User: The target is a BLUF domain-containing protein from Alphaproteobacteria: MPLTQLIYASTPFGFDASLLSNILLDARRCNARDDITGALIARQDLFLQLLEGPEDKVNACYQRIRRDDRHVEVTKLMQRSIKTRLFPSWAMRDDPAYSWMWTMEEVANGAVERATEDEVLNFFTRLSYLKVFPSDGA
The starting binder is a nanobody: ELQLVESGGGLVQAGGSLTVSCAASGFTSDDDATGWSRQAPGKERELVAYINPNGDKLYEDTVKGRFTISRDNAKNTLYLQMNSLKPEDTAMYYCARLTNGPEPKFYWGQGTQVTVSG

Backbone model:
Amino acid sequence: MPLTQLIYASTPFGFDASLLSNILLDARRCNARDDITGALIARQDLFLQLLEGPEDKVNACYQRIRRDDRHVEVTKLMQRSIKTRLFPSWAMRDDPAYSWMWTMEEVANGAVERATEDEVLNFFTRLSYLKVFPSDGA
Amino acid sequence: ELQLVESGGGLVQAGGSLTVSCAASGFTSDDDATGWSRQAPGKERELVAYINPNGDKLYEDTVKGRFTISRDNAKNTLYLQMNSLKPEDTAMYYCARLTNGPEPKFYWGQGTQVTVSG
Repeated sequence: MPLTQLIYASTPFGFDASLLSNILLDARRCNARDDITGALIARQDLFLQLLEGPEDKVNACYQRIRRDDRHVEVTKLMQRSIKTRLFPSWAMRDDPAYSWMWTMEEVANGAVERATEDEVLNFFTRLSYLKVFPSDGA
Repeated sequence: ELQLVESGGGLVQAGGSLTVSCAASGFTSDDDATGWSRQAPGKERELVAYINPNGDKLYEDTVKGRFTISRDNAKNTLYLQMNSLKPEDTAMYYCARLTNGPEPKFYWGQGTQVTVSG
């Protein structure tokens, strides 16, 4: 069965636990009801989320997210068909300090608006690598 | 029994090319995540190249443009073509595979040595 993969960015109203909890609750409802999985990178200045699942369910989930007034500036960055989920279980990173991600200054200077699909796919490909191929524990 | 066996390592002059291979046996899925890492003496193991379950490829910045990862699902073999080799590419090269499924498992080879002289 064909799956859809969708990446979006949003700018949260300031960072607080209530906003993060509501975003996670929405993601859980999409997963439990609609066979949607993915990953969330949550920072004070930026949420990046990847959603993957049946196309009609992912599209409906995204439209619900867009209408949610807890988000500011929801921007779709990529959507494509896939055969296999990149994140078959939900993954979340709270305030990560990865050198390969945009800094807060870069986001403030328009990195989201200038983002290419390849750039954002690379973020989630690296995140999937960190889950799959850990450092050698020799 | 599931195994990953690397081969094709050796000694090569700087500027030269080499292909290393990873033969996988007992694996049945075409969509497993798979990749190459390397470890130089006295250094941490580092990512070289990776293919995710979607087929997207990722390369470490220092090898981008010089190395190419590929897989042949019919032969159940992962390749790393290394061009324009430099002495700093000298390392033990390891392949790795994470099975696709509800209970994914991680598998790691024993490595093949690549030595770049000059």
Where do they meet?

Reply: All structures and binding effects here are computed predictions, not experimental findings. Numbering is sequential along each chain, with no antibody scheme. The binder's CDR2 meets a largely polar patch around the target's Gln5, Arg80 and Thr84, plus a target helix bearing Thr125, Ser128 and Tyr129. CDR1 also reaches the target's Thr84, while CDR3 lies against its hydrophobic Val132 and Phe133.

User: Does N54W, in CDR2, render the binder less effective?

Reply: Yes, it is predicted to be far less effective. The binder's Asn54 hydrogen-bonds to the target's Gln5, Arg80 and Thr84 backbone. With tryptophan, no reliable binding arrangement emerges, probably because the bulky ring cannot reproduce those bonds.

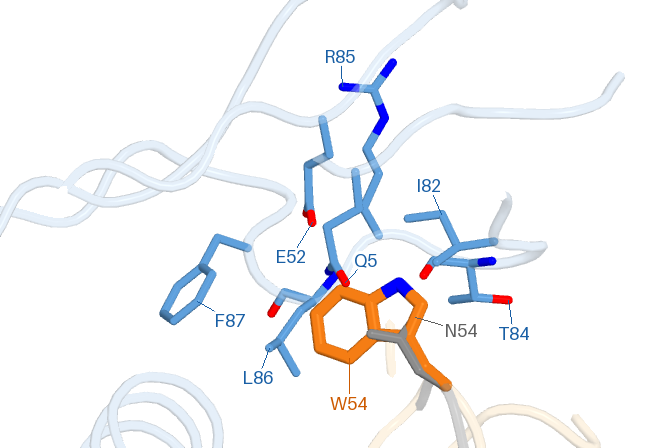
N54W laid onto the earlier pose, with the old side chain gray, the new one orange, and target residues including Gln5 and Thr84 blue. In every panel, a dashed line is a polar contact in that particular model; only those that persist from model to model count as bonds in the text.

User: Do A33H in CDR1 and Y59M in CDR2 strengthen or weaken the complex?

Reply: They greatly strengthen the modelled complex, and both carry forward. The binder's Ala33 only grazes the target's Val132, whereas histidine rests against Val132 and Phe133. Binder position 59 just brushes the target's Arg126 either way. Histidine may fill a gap, but neither change is tested alone.

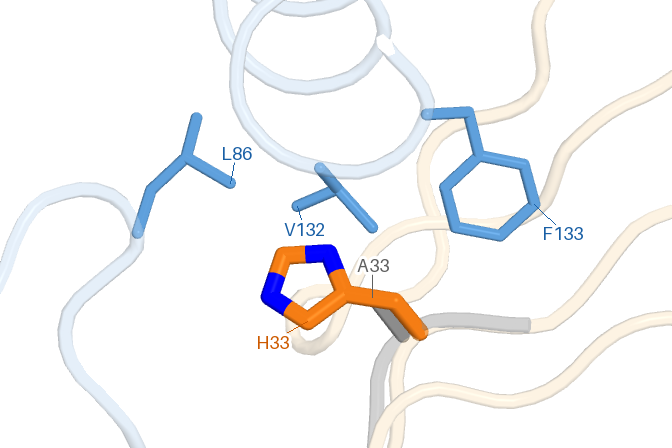
A33H beside the target's Leu86, Val132 and Phe133.

User: Does D56S, in CDR2, leave binding intact?

Reply: No, predicted binding falls far below that of the best design so far. The binder's Asp56 forms a salt bridge with the target's Arg80. Serine has no charge to offer, which may be why the variant finds no convincing placement.

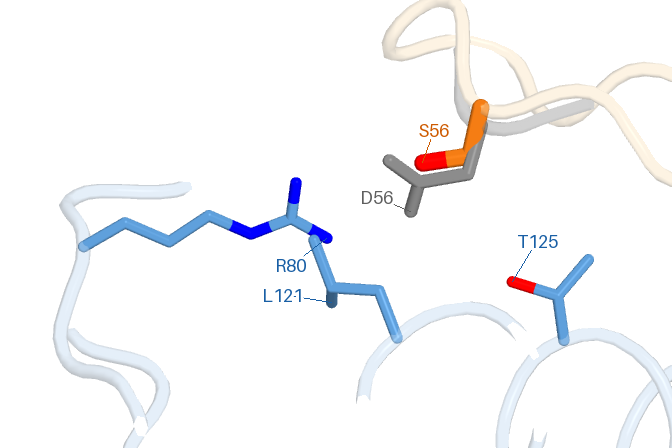
D56S laid onto the earlier pose, near the target's Arg80 and Leu121.

User: Could N52H in CDR2, with F106P in CDR3, cost the binder some grip?

Reply: Yes, the predicted grip loosens sharply. The binder's Asn52 touches the target's Leu86 and hydrogen-bonds to its Thr125, while the binder's Phe106 leans on the target's Phe133. The variant has no dependable pose, and this pair alone cannot show which change is responsible.

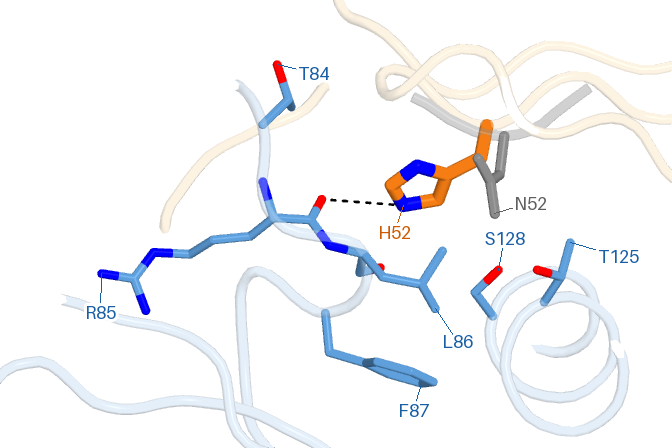
N52H near the target's Leu86, Thr125 and Ser128.

User: Do N54T and M59W, both in CDR2, make the binder less effective?

Reply: Yes, much less effective in the prediction, with no trustworthy pose. Threonine probably cannot span the target's Gln5, Arg80 and Thr84 as asparagine does. The binder's Met59 hardly meets the target, though tryptophan there could also contribute.

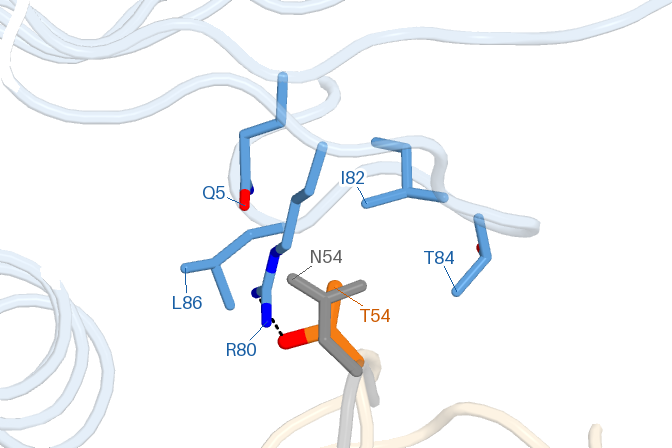
N54T near the target's Gln5, Arg80 and Thr84.

User: Do Y50D in CDR2 and N100D in CDR3 strengthen or weaken the complex?

Reply: They are predicted to weaken it. The binder's Asp50 still touches the target's Thr125 and Tyr129, but hydrogen-bonds to Tyr129 instead of Ser128. The binder's Asp100 closes on the target's Thr84, the pose shifts, and the binder's His33 leaves the target's Val132. The two effects cannot be separated.

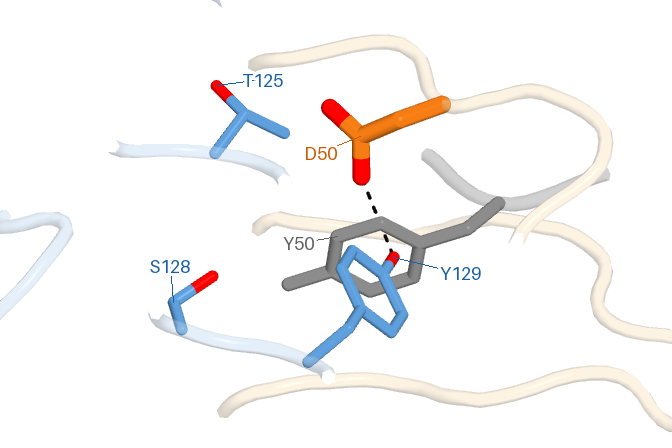
Y50D beside the target's Thr125, Ser128 and Tyr129.

User: Does K57T, in CDR2, leave binding intact?

Reply: No, it impairs predicted binding. Lysine and threonine both merely skim the target's Asn122 and Thr125, so the contacts do not explain the loss.

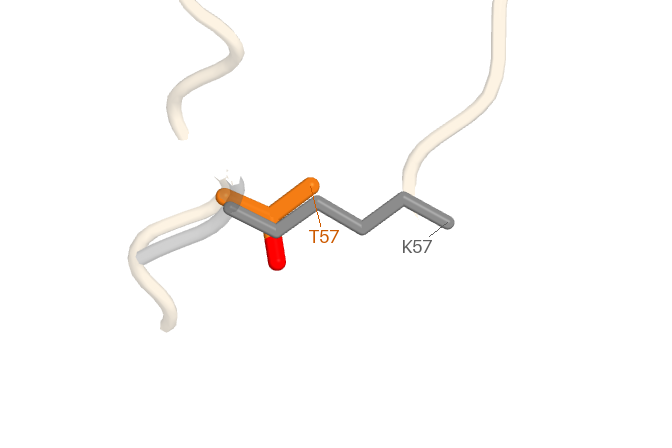
K57T, with no target residue near enough to draw.

User: Could P53N, also in CDR2, cost some grip?

Reply: Yes, the computed grip loosens greatly. The binder's Pro53 sits against the target's Thr84, which asparagine scarcely reaches. The pose shifts, breaking hydrogen bonds from the binder's Asp31 and Tyr50 to the target's Thr84 and Ser128. Proline's rigidity may hold the loop in shape.

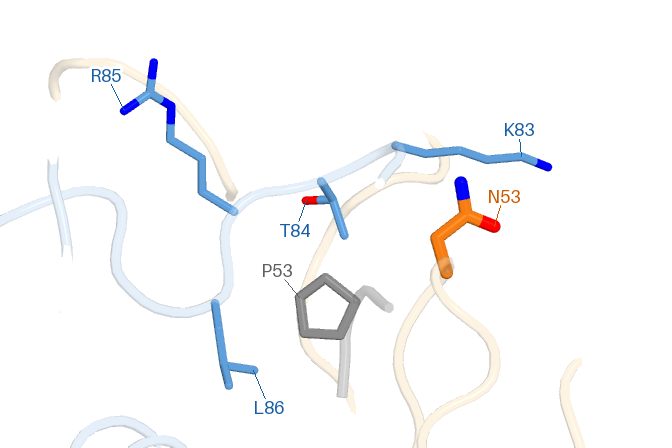
P53N near the target's Lys83 and Thr84.

User: Does D56R render the binder less effective?

Reply: Yes, it is expected to bind far less well. The salt bridge partner of the target's Arg80 becomes another positive charge, and no credible pose results. Repulsion plausibly compounds the lost pairing.

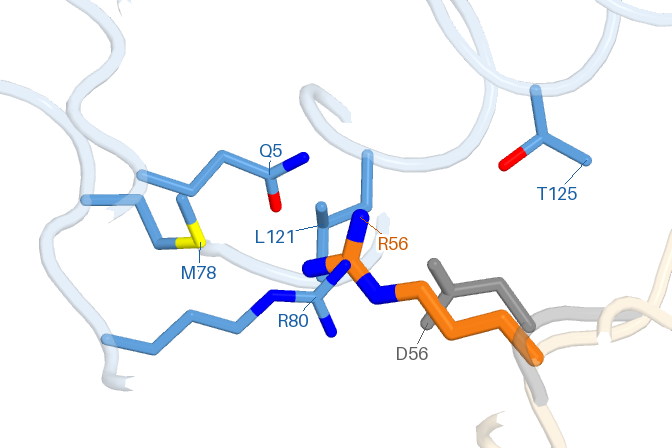
D56R laid onto the earlier pose, near the target's Met78, Arg80 and Leu121.

User: Does N100K strengthen or weaken the complex?

Reply: It greatly weakens the modelled complex. Either residue only grazes the target's Thr84, yet the binder's Asn52 and Asn54 lose hydrogen bonds to the target's Thr125, Gln5 and Arg80. Local contacts do not explain how this spreads to CDR2.

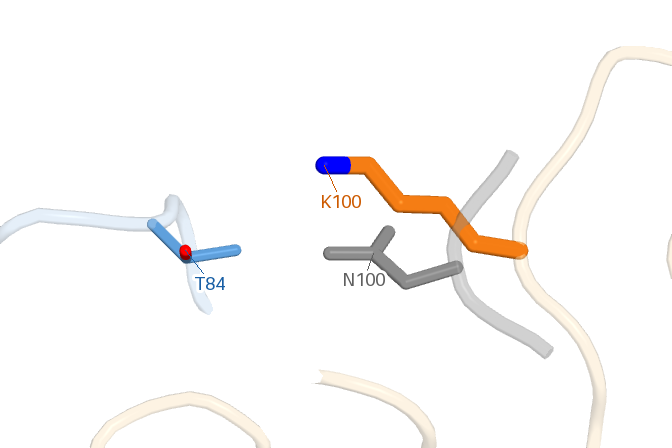
N100K near the target's Thr84.

User: Does F106P alone leave binding intact?

Reply: Yes, it improves predicted binding and carries forward. Proline gives up phenylalanine's contact with the target's Phe133, but the binder's Leu98 and framework Trp108 now meet that ring. This suggests N52H causes the loss in the earlier pair.

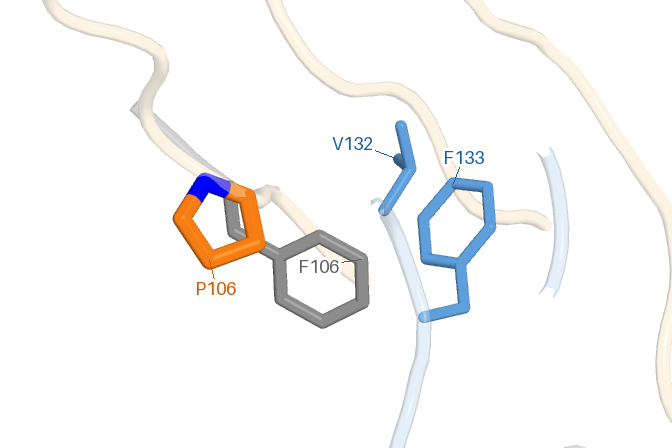
F106P near the target's Val132 and Phe133.

User: Could H33P, with L58S in CDR2, cost some grip?

Reply: Yes, much of the predicted grip goes. Proline loses histidine's contacts with the target's Val132 and Phe133. Serine stays against the target's Arg126 and hydrogen-bonds to its Asn122, but bonds to its Ser128 and Gln5 disappear elsewhere. Either change could be responsible.

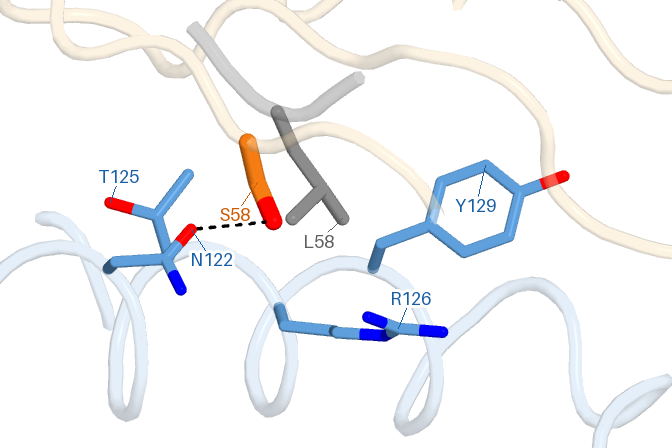
L58S beside the target's Asn122, Thr125 and Arg126.

User: Does H33Y make the binder less effective?

Reply: Yes, far less effective by prediction. Tyrosine keeps the target's Val132 but trades its Phe133 for Ser128, while the binder's Tyr50 and Asn52 lose their hydrogen bonds to the helix. The longer side chain may crowd them.

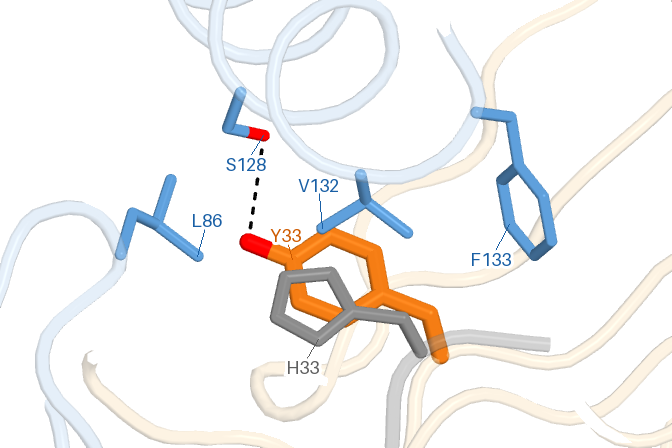
H33Y beside the target's Ser128, Val132 and Phe133.

User: Does Y50K strengthen or weaken the complex?

Reply: It severely weakens the predicted complex, leaving no reliable pose. The binder's Tyr50 lies across the target's Thr125, Tyr129 and Phe133 and hydrogen-bonds to its Ser128. Flexible, charged lysine probably cannot replace that broad ring and its hydroxyl.

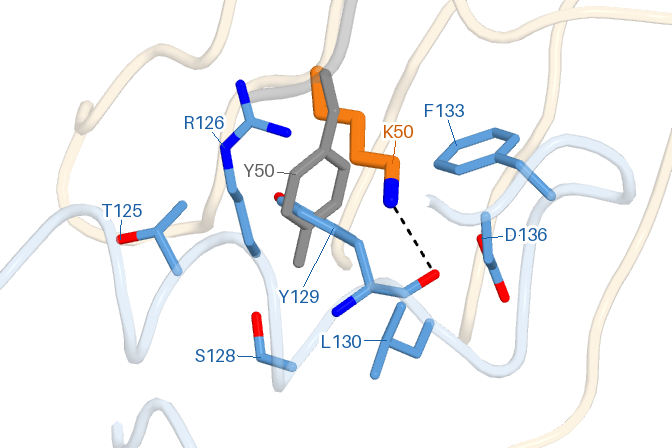
Y50K near the target's Thr125, Ser128, Tyr129 and Phe133.

User: Does N52L leave binding intact?

Reply: No, computed binding suffers badly, and the placement becomes uncertain. Leucine is close to asparagine in size but cannot make its hydrogen bond to the target's Thr125. Together with N52H, this suggests the position needs both compactness and polarity.

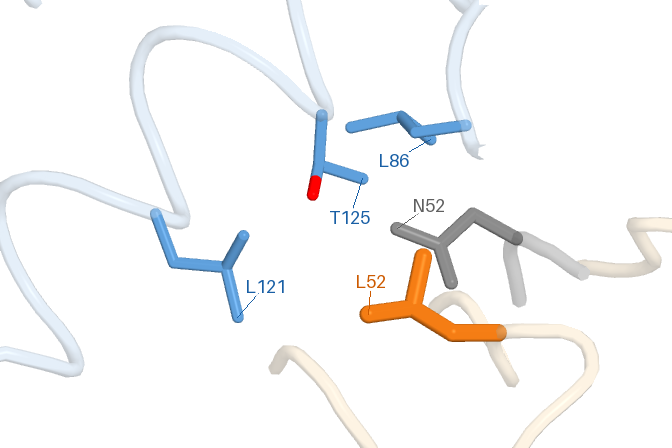
N52L near the target's Leu86, Leu121 and Thr125.

User: Could D31H in CDR1, with D56E, cost some grip?

Reply: Yes, the modelled grip loosens sharply. Histidine keeps the hydrogen bond to the target's Thr84, and glutamate the salt bridge to its Arg80. However, the binder's His33 and Tyr50 leave the target's Phe133, and the bond to its Gln5 breaks. Either larger side chain might nudge the interface out of register.

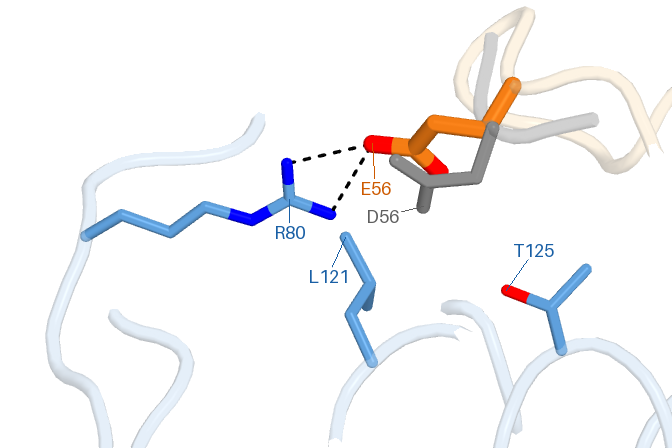
D56E beside the target's Arg80 and Leu121.

User: Does N54Q render the binder less effective?

Reply: Yes, predicted binding is far poorer. Glutamine keeps the bond to the target's Thr84 backbone and touches its Ile82, but loses the bonds to Gln5 and Arg80. The binder's His33 also loses its packing. One extra methylene apparently misplaces the amide.

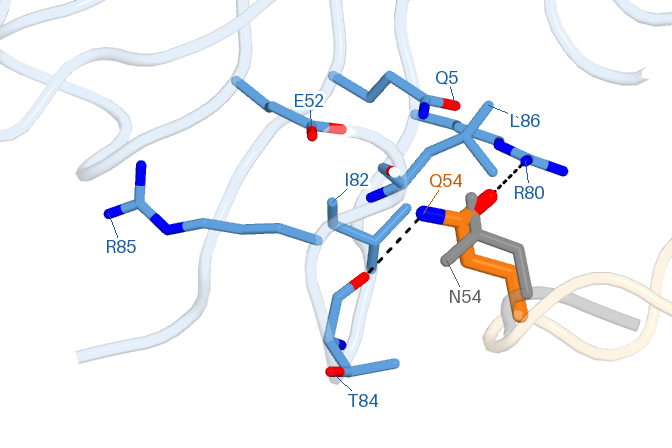
N54Q near the target's Gln5, Arg80, Ile82 and Thr84.

User: Does L98A, in CDR3, strengthen or weaken the complex?

Reply: It strengthens the predicted complex and is kept. Alanine lets go of the target's Val132 but still touches its Phe133. The binder's Asp56 and Asn100 now meet the target's Leu121 and Pro88, respectively, and the binder's Pro102 backbone hydrogen-bonds to the target's Ser89. Less bulk may let CDR3 settle closer.

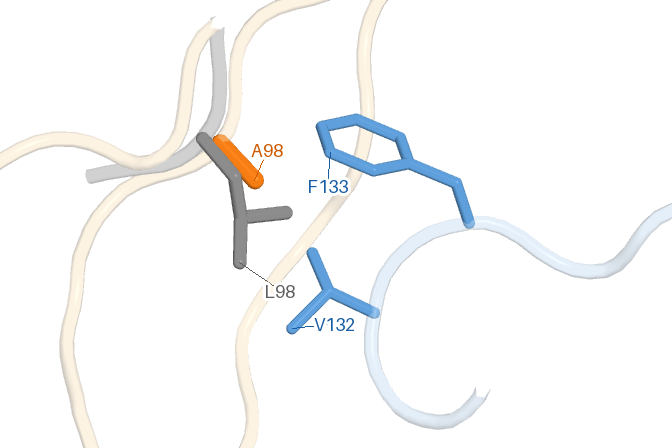
L98A beside the target's Val132 and Phe133.

User: Which design ranks best overall?

Reply: The variant carrying A33H, Y59M, L98A and F106P, with a confidently modelled interface and far better predicted binding than the start: ELQLVESGGGLVQAGGSLTVSCAASGFTSDDDHTGWSRQAPGKERELVAYINPNGDKLMEDTVKGRFTISRDNAKNTLYLQMNSLKPEDTAMYYCARATNGPEPKPYWGQGTQVTVSG

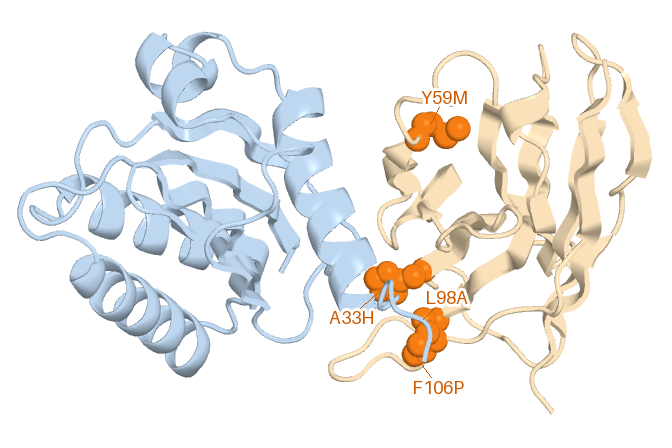
The final complex, target pale blue and binder pale orange, with side chains that differ from the start as orange spheres.

User: What does this target want from a binder?

Reply: The predictions favor a precisely fitted CDR2. The binder's Tyr50 supplies a ring and hydroxyl against the helix, and its Asn52 a compact amide for the target's Thr125. The binder's Pro53 likely braces the loop, its Asn54 links the target's Gln5, Arg80 and Thr84 backbone, and its Asp56 offers a short acid to that same arginine. From CDR1, Asp31 hydrogen-bonds to the target's Thr84.

Around the target's Val132 and Phe133, they favor fit over bulk: histidine at binder position 33, alanine at 98 and proline at 106, with Trp108 alongside.

They disfavor resizing the binder's Asn52 or Asn54 or removing their polarity, losing the negative charge at 56, replacing Pro53, and putting a charge at 50 or tyrosine at 33. Even the binder's Lys57 and Asn100 deserve caution, since changes with little direct contact can still lower predicted binding.